# Antibody variants against a Rhizobiaceae NTP pyrophosphohydrolase-related protein

Target, an NTP pyrophosphohydrolase-related protein from Rhizobiaceae: MLRDLKEKFEKASAAYANQHAIVRDPDWYILRLQEELGELTQAWNKASGRGRTAGTPIDALRRSLADETADLLGHVLLFAYTTAPRVYRRAKAAVAL

Starting antibody Fv, numbered sequentially along each chain: VH: QVQLVQSGAEVKKPGASVKVSCKASGYNIYVSSMNWMRQAPGQGLEWMGWISAKPGKTTYADKFQGRVTFTLDTSISTAYMELSRLRSDDTAVYYCARPGSFFRPKQYWGQGTLVTVSS VL: DVVMTQSPLSLPVTLGQPASISCRSSQSLVDKLGMTWLHWYLQKPGQSPQLLIYLVSNRASGVPDRFSGSGSGTDFTLKISRVEAEDVGVYYCMQIHDQLITFGQGTKLEIK

This is the structural model for those sequences.
């Protein structure tokens, strides 16, 4: 399941990078992860009442939070797969699944 | 959070040049290309081209080839667009923009820079 | 170069009524991986453009369900099921092909 999801993220990320002339070198993955965490934090602040919402309805704020969470997950999987190939084993052992 | 902040409005005479800056924050400009667009008063959006820090490549739309130059200063996270030999029909709002996440392709746009070319 | 043609260029609509905007490309927008790089933007008065629909039919974050996109190959449609006052602005289709971007001419939506 995680491998199937990672493969879909990789295919989408590769297509996107190609169309936007993005070189996904080793530094790219961690820098994108940093960016996505910032976007998730902003979405959380808005949904939790700590940030400006500009009148955005709560349902839209929650959808944005879910979207940013999914984006971060995708970049975690890309980073792990390209830089730490044993991550699945270590995560599985940690949570006793 | 990603933010693009552009330099202020400019008034220029025909034949002059203008250089618009776009300061990026909330990300490293290395990770994405920077696009430039413009919009003349009452007109549609027009793509001018893009610049990428890696591999250090630029692409200009054919209409602007030979008159526009894109540069980056990675030390201050700032992109520049310079348009030379200005004409009155270059009067427009100029935007920098970059693509966002590949799962949710948010686009991040600067606030726009009005360049007025008049004698 | 890919040419994008929108119709209509002006779209007066009664509040609560549906609206439809067409966009046609001079060549197929489907890439080798089967992805179709067609997006829709809304520019509200006095604002920068904002992403509305990406990859033909996916709503951007925060976009209401009354907006939908459809189409394939060279013919694409943006629909608004019930127009509201905040939907006023100029709608653009946009494509990416071989790292080159082209916008349609824009469709100005106004409440009549």
């Amino acid at each position: 399941m995680l491998r199937d999801l990672k493969e879909k993220f990789e295919k989408a990320s590769a297509a996107y990078a190609n169309q936007h002339a993005i070189v996904r070198d080793p530094d790219w993955y961690i820098l994108r992860l940093q960016e996505e965490l910032g976007e998730l934090t902003q979405a959380w602040n808005k949904a939790s009442g700590r940030g400006r919402t500009a009148g955005t309805p709560i349902d839209a704020l929650r959808r944005s939070l879910a979207d940013e969470t999914a984006d971060l997950l995708g970049h975690v999987l890309l980073f792990a797969y390209t830089t730490a190939p044993r991550v699945y084993r270590r995560a599985k052992a940690a949570v006793a699944l | 959070q990603v933010q693009l902040v552009q330099s202020g409005a400019e008034v220029k005479k025909p034949g002059a040049s203008v250089k618009v800056s776009c300061k990026a924050s909330g990300y490293n400009i290395y990770v994405s290309s920077m696009n430039w667009m413009r919009q003349a008063p009452g007109q549609g959006l027009e793509w001018m081209g893009w610049i990428s820090a890696k591999p250090g490549k630029t692409t200009y739309a054919d209409k602007f080839q030979g008159r526009v130059t894109f540069t980056l200063d990675t030390s201050i996270s700032t992109a520049y667009m310079e348009l030379s030999r200005l004409r009155s029909d270059d009067t427009a709002v100029y935007y920098c923009a970059r693509p966002g996440s590949f799962f949710r392709p948010k686009q991040y746009w600067g606030q726009g820079t009005l360049v007025t070319v008049s004698s | 170069d890919v040419v994008m043609t929108q119709s209509p260029l002006s779209l007066p609509v009664t509040l609560g009524q549906p609206a439809s905007i067409s966009c046609r490309s001079s060549q197929s927008l489907v890439d080798k991986l089967g992805m179709t790089w067609l997006h829709w933007y809304l520019q509200k008065p006095g604002q920068s453009p904002q992403l509305l629909i990406y990859l033909v039919s996916n709503r951007a974050s925060g976009v209401p369900d009354r907006f939908s996109g459809s189409g394939s190959g060279t013919d694409f449609t943006l629909k608004i099921s019930r127009v509201e006052a905040e939907d006023v602005g100029v709608y653009y289709c946009m494509q990416i092909h071989d790292q080159l971007i082209t916008f349609g001419q824009g469709t100005k939506l106004e409440i009549k």

All structures and binding outcomes here are computed predictions, untested by experiment.

## 1. Light Q99H

Predicted engagement of the target by the light Q99H variant persists unchanged from the starting design, our initial template. In CDR-L3, histidine keeps glutamine's hydrogen bond to the backbone of target N18 and its contact with target A21, but lets go of target Q19. That contact seems dispensable, and the template stays.

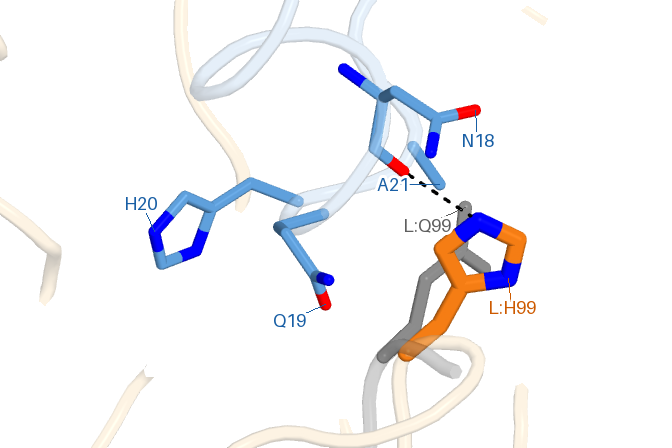
Light Q99H, with the old side chain in gray, the new one in orange and target N18, Q19, H20 and A21 in blue. These views use one predicted model apiece and draw its polar contacts as dashes; only those that persist from model to model count as bonds in the text.

## 2. Light S61N + light I96L

Light S61N + light I96L is expected to leave binding as is. At light framework position 61, asparagine gives up serine's hydrogen bond to target S64. In CDR-L3, leucine rests against target Q19, as its isomer isoleucine does, and also reaches target H20. These effects may be small or may cancel; neither edit is kept.

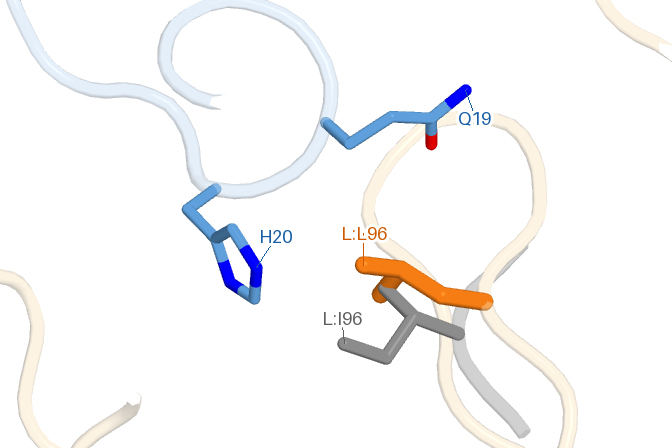
Light I96L beside target Q19 and H20.

## 3. Light Q99R

Computed affinity following light Q99R turns out unchanged. Arginine preserves glutamine's contacts with target N18, Q19 and A21 and adds a further hydrogen bond to N18, while heavy S52 gains one to the target A21 backbone. Added hydrogen bonds often yield little because they replace bonds to water, which may apply here. The template stands.

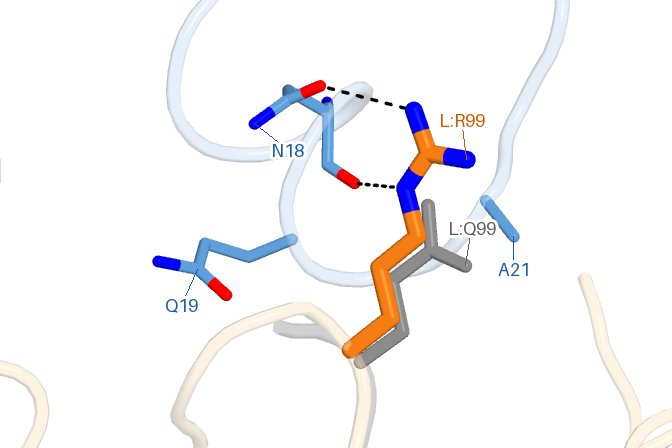
Light Q99R with target N18, Q19 and A21.

## 4. Light H97L

Under light H97L, modelled binding is unaffected. Both histidine and leucine only graze target Q19, so this CDR-L3 side chain probably matters little. Elsewhere, light D98 gains a backbone hydrogen bond to target Q19, and heavy Y30 loses its hydrogen bond to target D25. The edit is dropped.

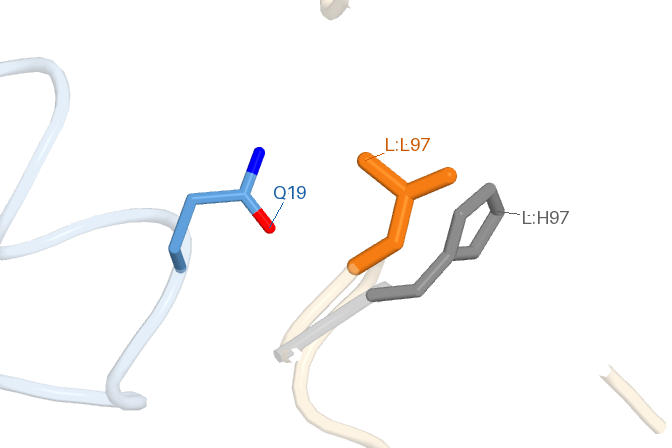
Light H97L near target Q19.

## 5. Heavy S32K + heavy R98S

Heavy S32K + heavy R98S, compared with the template, is predicted to reduce affinity. In the template, heavy S32 of CDR-H1 brushes target I22, and heavy R98 of CDR-H3 forms a salt bridge with target E35 despite the nearby positive charge of target R32. The candidate cannot be placed reliably on the target, so its contacts are unknown. Removing the bridge, introducing a long lysine, or both could be responsible. The template is retained.

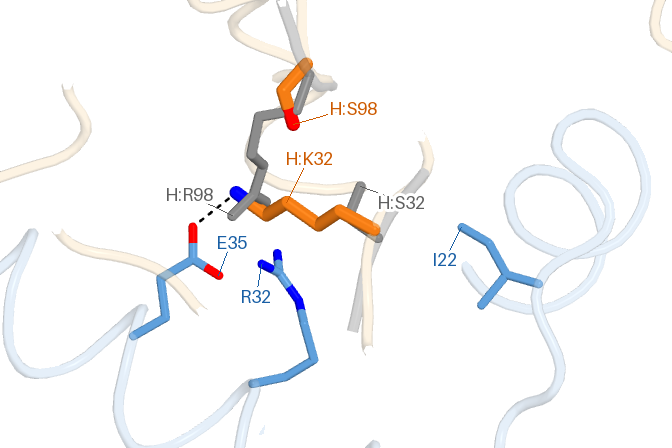
Heavy S32K + heavy R98S with target I22, R32 and E35.

## 6. Heavy K54R + heavy F103K

Engagement by the heavy K54R + heavy F103K variant is predicted to hold steady. In CDR-H2, arginine keeps lysine's salt bridge to target D25 and adds another to D27, but leaves target V23. In CDR-H3, phenylalanine lies against target F9, D71 and G74, whereas lysine meets only F9. Better charge pairing may offset poorer packing. Neither edit goes forward.

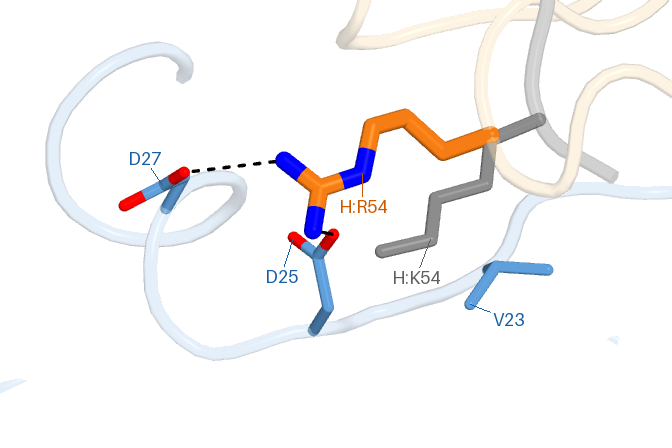
Heavy K54R with target V23, D25 and D27.

## 7. Light L33Y

Light L33Y is expected to improve binding. Leucine at this CDR-L1 position touches K11 and A15 on a target helix. Tyrosine keeps both, extends to target A14 and N18, and makes a backbone hydrogen bond with target K11. The small alanines plausibly leave a flat surface that suits an aromatic ring.

Elsewhere, heavy P55 meets target V23, light M35 meets target A12, and light Q99 gains a backbone hydrogen bond to target Q19. This candidate becomes the template.

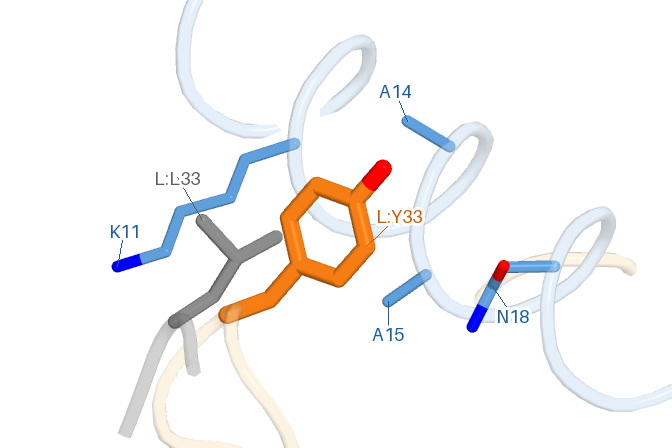
Light L33Y against target K11, A14, A15 and N18.

## 8. Heavy S52R + heavy R104I

Predicted affinity following heavy S52R + heavy R104I comes out about the same. In CDR-H2, arginine hydrogen-bonds to the target A21 backbone just as serine does. In CDR-H3, isoleucine still touches target D67 and D71 but cannot form arginine's salt bridges with them. Those bridges appear dispensable here, although a new contact between heavy Y108 and target E39 may compensate. The template stays.

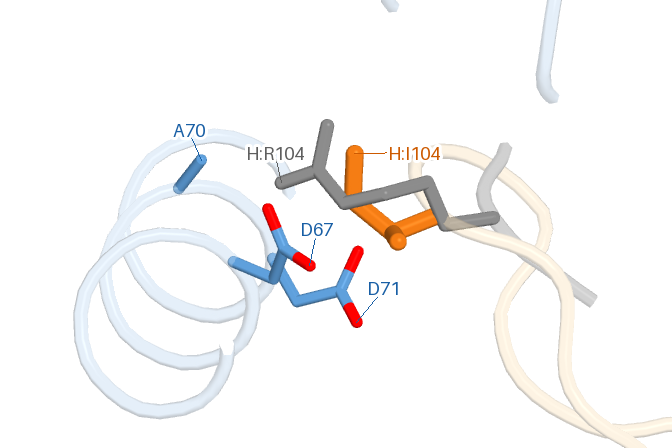
Heavy R104I with target D67, A70 and D71.

## 9. Heavy F102V + light W37F

Under heavy F102V + light W37F, computed binding is unaffected. Valine in CDR-H3 retains target A12, S13 and Y16 but falls short of H75 and L78, which phenylalanine reaches. At light framework position 37, phenylalanine covers target A15, Y16 and Q19 as tryptophan does. Smaller hydrophobic side chains seem adequate at both sites, but the pair is not adopted.

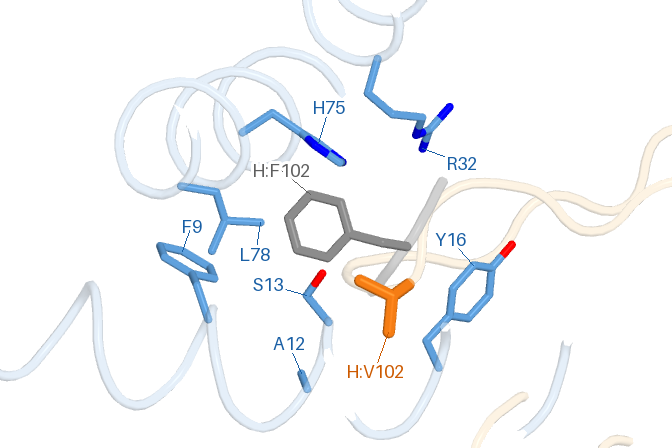
Heavy F102V among target residues including A12, S13, Y16, H75 and L78.

## 10. Heavy K54W + heavy R98L

Relative to the template, heavy K54W + heavy R98L is predicted to lower affinity. Tryptophan stays against target V23 and D25, but a hydrogen bond replaces lysine's salt bridge to D25. Leucine forfeits arginine's bridge to target E35 and finds no lasting partner. Heavy V2 also releases target E35 and E39, and heavy N28 releases target L31.

As in candidate 5, removing heavy R98 accompanies a poorer prediction, suggesting that its bridge matters, although neither candidate isolates it. Both edits are discarded.

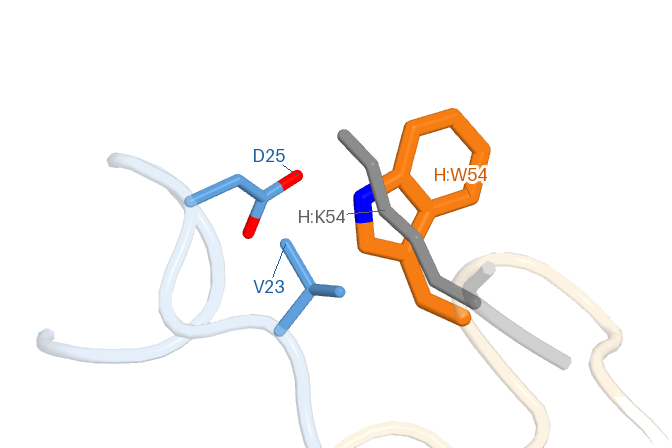
Heavy K54W beside target V23 and D25.

## 11. Heavy S52Y + light I96Y

Modelled engagement by the heavy S52Y + light I96Y variant wanes. Heavy Y52 trades serine's hydrogen bond to the target A21 backbone for packing against A21 and I22. Light Y96 keeps isoleucine's contacts with target Q19 and H20 and adds hydrogen bonds to them.

However, heavy K54 and P55 lose target V23, and light Y33 loses its backbone bond to target K11. One or both bulky rings may displace neighboring loops. The template remains.

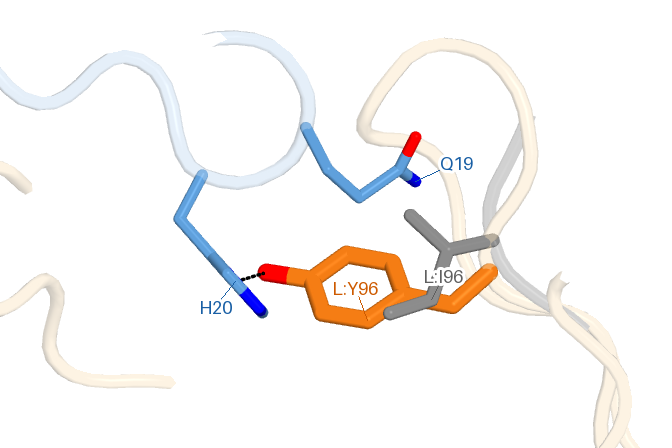
Light I96Y with target Q19 and H20.

## 12. Heavy F103N + light H97S

Heavy F103N + light H97S is expected to leave binding where it is. Asparagine maintains phenylalanine's contacts with target F9 and D71, and its amide adds a hydrogen bond to D71. Serine, like histidine, only skims target Q19. Together with candidate 6, this suggests that the partly acidic surroundings of heavy position 103 tolerate polar side chains. Neither edit is kept.

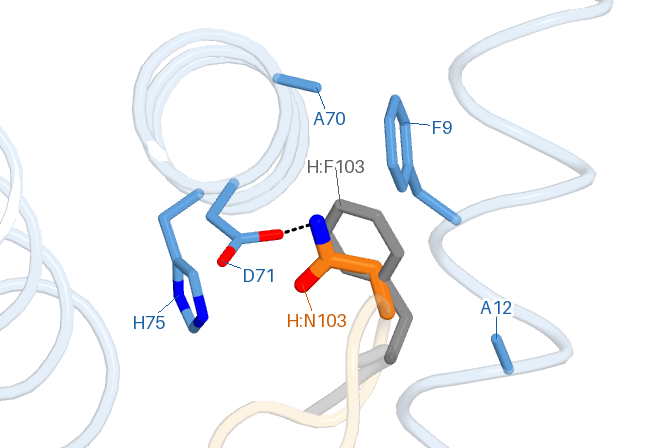
Heavy F103N with target F9, A12, A70, D71 and H75.

## 13. Heavy F102V

Computed affinity following heavy F102V alone turns out unchanged. Valine holds target S13 and Y16 while giving up A12, H75 and L78, and packing against target K11 passes from light Y33 to light M35. As in candidate 9, the ring's longer reach seems unnecessary. The template keeps phenylalanine.

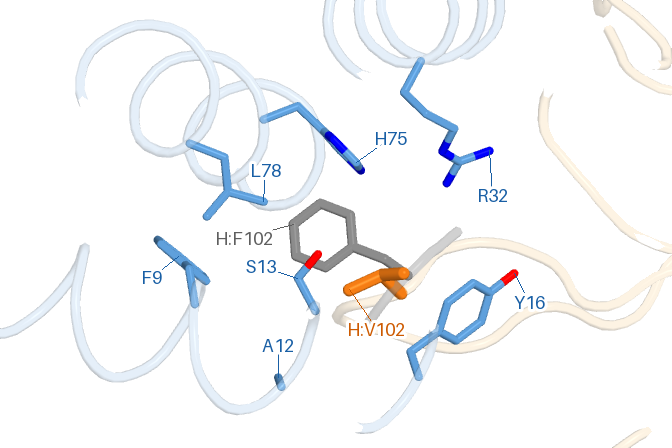
Heavy F102V with nearby target residues including S13, Y16, H75 and L78.

## 14. Heavy F102V + heavy P105Q

Under heavy F102V + heavy P105Q, predicted binding is better. Valine keeps target S13, Y16 and H75, loses A12 and L78, and gains W28. At heavy position 105, proline has no persistent target contact, and glutamine only brushes target Y16 and H20.

Since heavy F102V alone is neutral, the gain points to heavy P105Q, at least alongside valine. Its faint contacts do not explain the result; removing proline's backbone constraint may let CDR-H3 settle more favorably. Both edits enter the template.

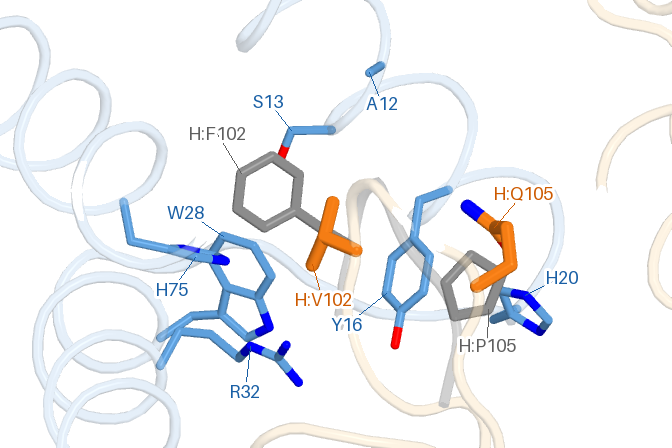
Heavy F102V + heavy P105Q with target residues including S13, Y16, H20, W28 and H75.

## 15. Heavy Y27R + light D31Y

Heavy Y27R + light D31Y is predicted to reduce affinity compared with the template. Heavy Y27 in CDR-H1 leans on target E35, yet arginine fails to stay in contact despite its complementary charge. In CDR-L1, tyrosine settles against target Q19, which aspartate only grazes.

Light S61 and I96 gain hydrogen bonds, but heavy V2, N28 and S52 lose interactions with target E39, L31 and A21, respectively. The heavy-chain losses may outweigh the light-chain gains, though neither edit can be blamed alone. The template stands.

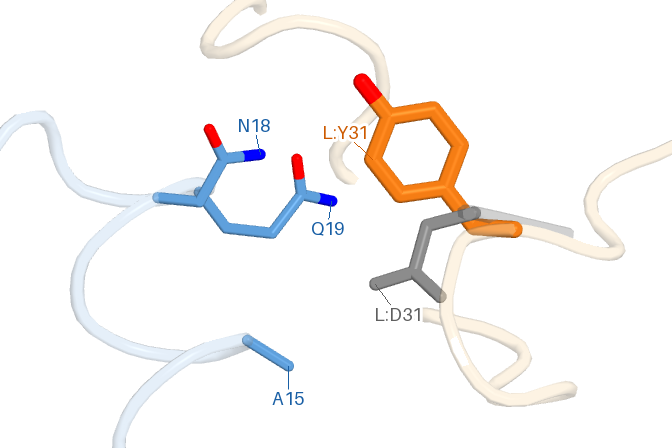
Light D31Y near target A15, N18 and Q19.

## 16. Light D98G + light Q99R

Computed engagement by the light D98G + light Q99R variant remains unchanged. Glycine, like aspartate, hardly meets target Q19. Arginine reproduces glutamine's hydrogen bonds with target N18 and Q19 and its packing against Q19 and A21. These bonds involve backbone atoms, which may explain why light position 99 accepts different polar residues. Neither edit is adopted.

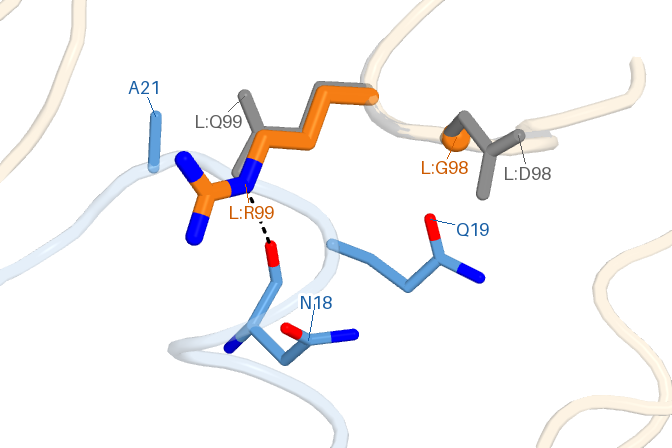
Light D98G + light Q99R with target N18, Q19 and A21.

## 17. Heavy S33N + heavy Q107W

Heavy S33N + heavy Q107W is expected to strengthen binding. In CDR-H1, asparagine preserves serine's hydrogen bond to the target H20 backbone. In CDR-H3, tryptophan lies against that same histidine, whereas glutamine has no stable target partner. Heavy V2 gains packing against target E39, while heavy S52 loses its bond to target A21 and heavy V102 leaves target W28 and H75.

The new aromatic contact is a plausible cause, but the edits are not tested separately. Both are carried forward.

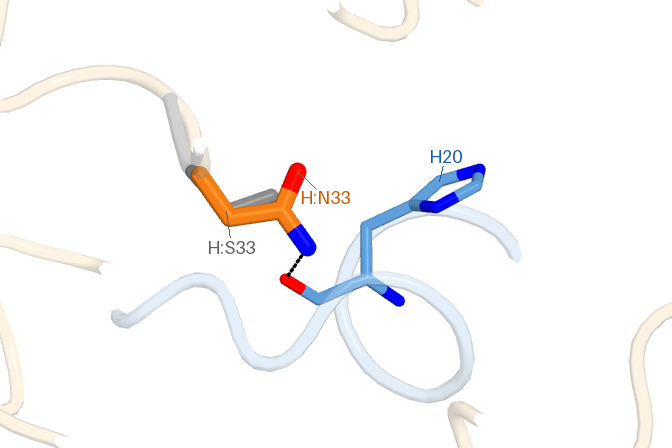
Heavy S33N beside target H20.

## What the target wants from a binder

The best design is candidate 17, carrying light L33Y + heavy S33N + heavy F102V + heavy P105Q + heavy Q107W. Its interface is modelled confidently, and its predicted binding is far better than the starting design's.

Final sequence: VH: QVQLVQSGAEVKKPGASVKVSCKASGYNIYVSNMNWMRQAPGQGLEWMGWISAKPGKTTYADKFQGRVTFTLDTSISTAYMELSRLRSDDTAVYYCARPGSVFRQKWYWGQGTLVTVSS VL: DVVMTQSPLSLPVTLGQPASISCRSSQSLVDKYGMTWLHWYLQKPGQSPQLLIYLVSNRASGVPDRFSGSGSGTDFTLKISRVEAEDVGVYYCMQIHDQLITFGQGTKLEIK

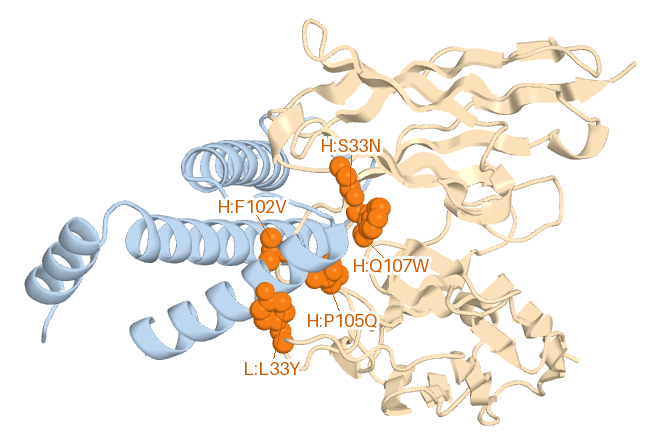
The final complex, with the target in pale blue, the binder in pale orange and side chains that differ from the start as orange spheres.

The predictions favor broad coverage of the target from K11 to A21. They prefer tyrosine to leucine at light 33, and accept either tryptophan or phenylalanine at light 37 and a hydrophobic residue as small as valine at heavy 102. Polar side chains at light 99 and heavy 33 bond to the target backbone at N18 and H20. In the combinations tried, glutamine is favored over proline at heavy 105, and tryptophan at heavy 107 covers target H20.

Toward the target's acidic residues, the predictions favor keeping heavy R98 and Y27 at target E35 and a positive side chain at heavy 54 near target D25, although this evidence comes from paired edits. Heavy 103 and 104, near target D71, appear more tolerant, as do light 97 and 98.

The predictions argue against stripping the partners of target E35 and against placing tyrosines together at heavy 52 and light 96. They also counsel against judging an edit by its local contacts, since a gain there can come with losses in other loops.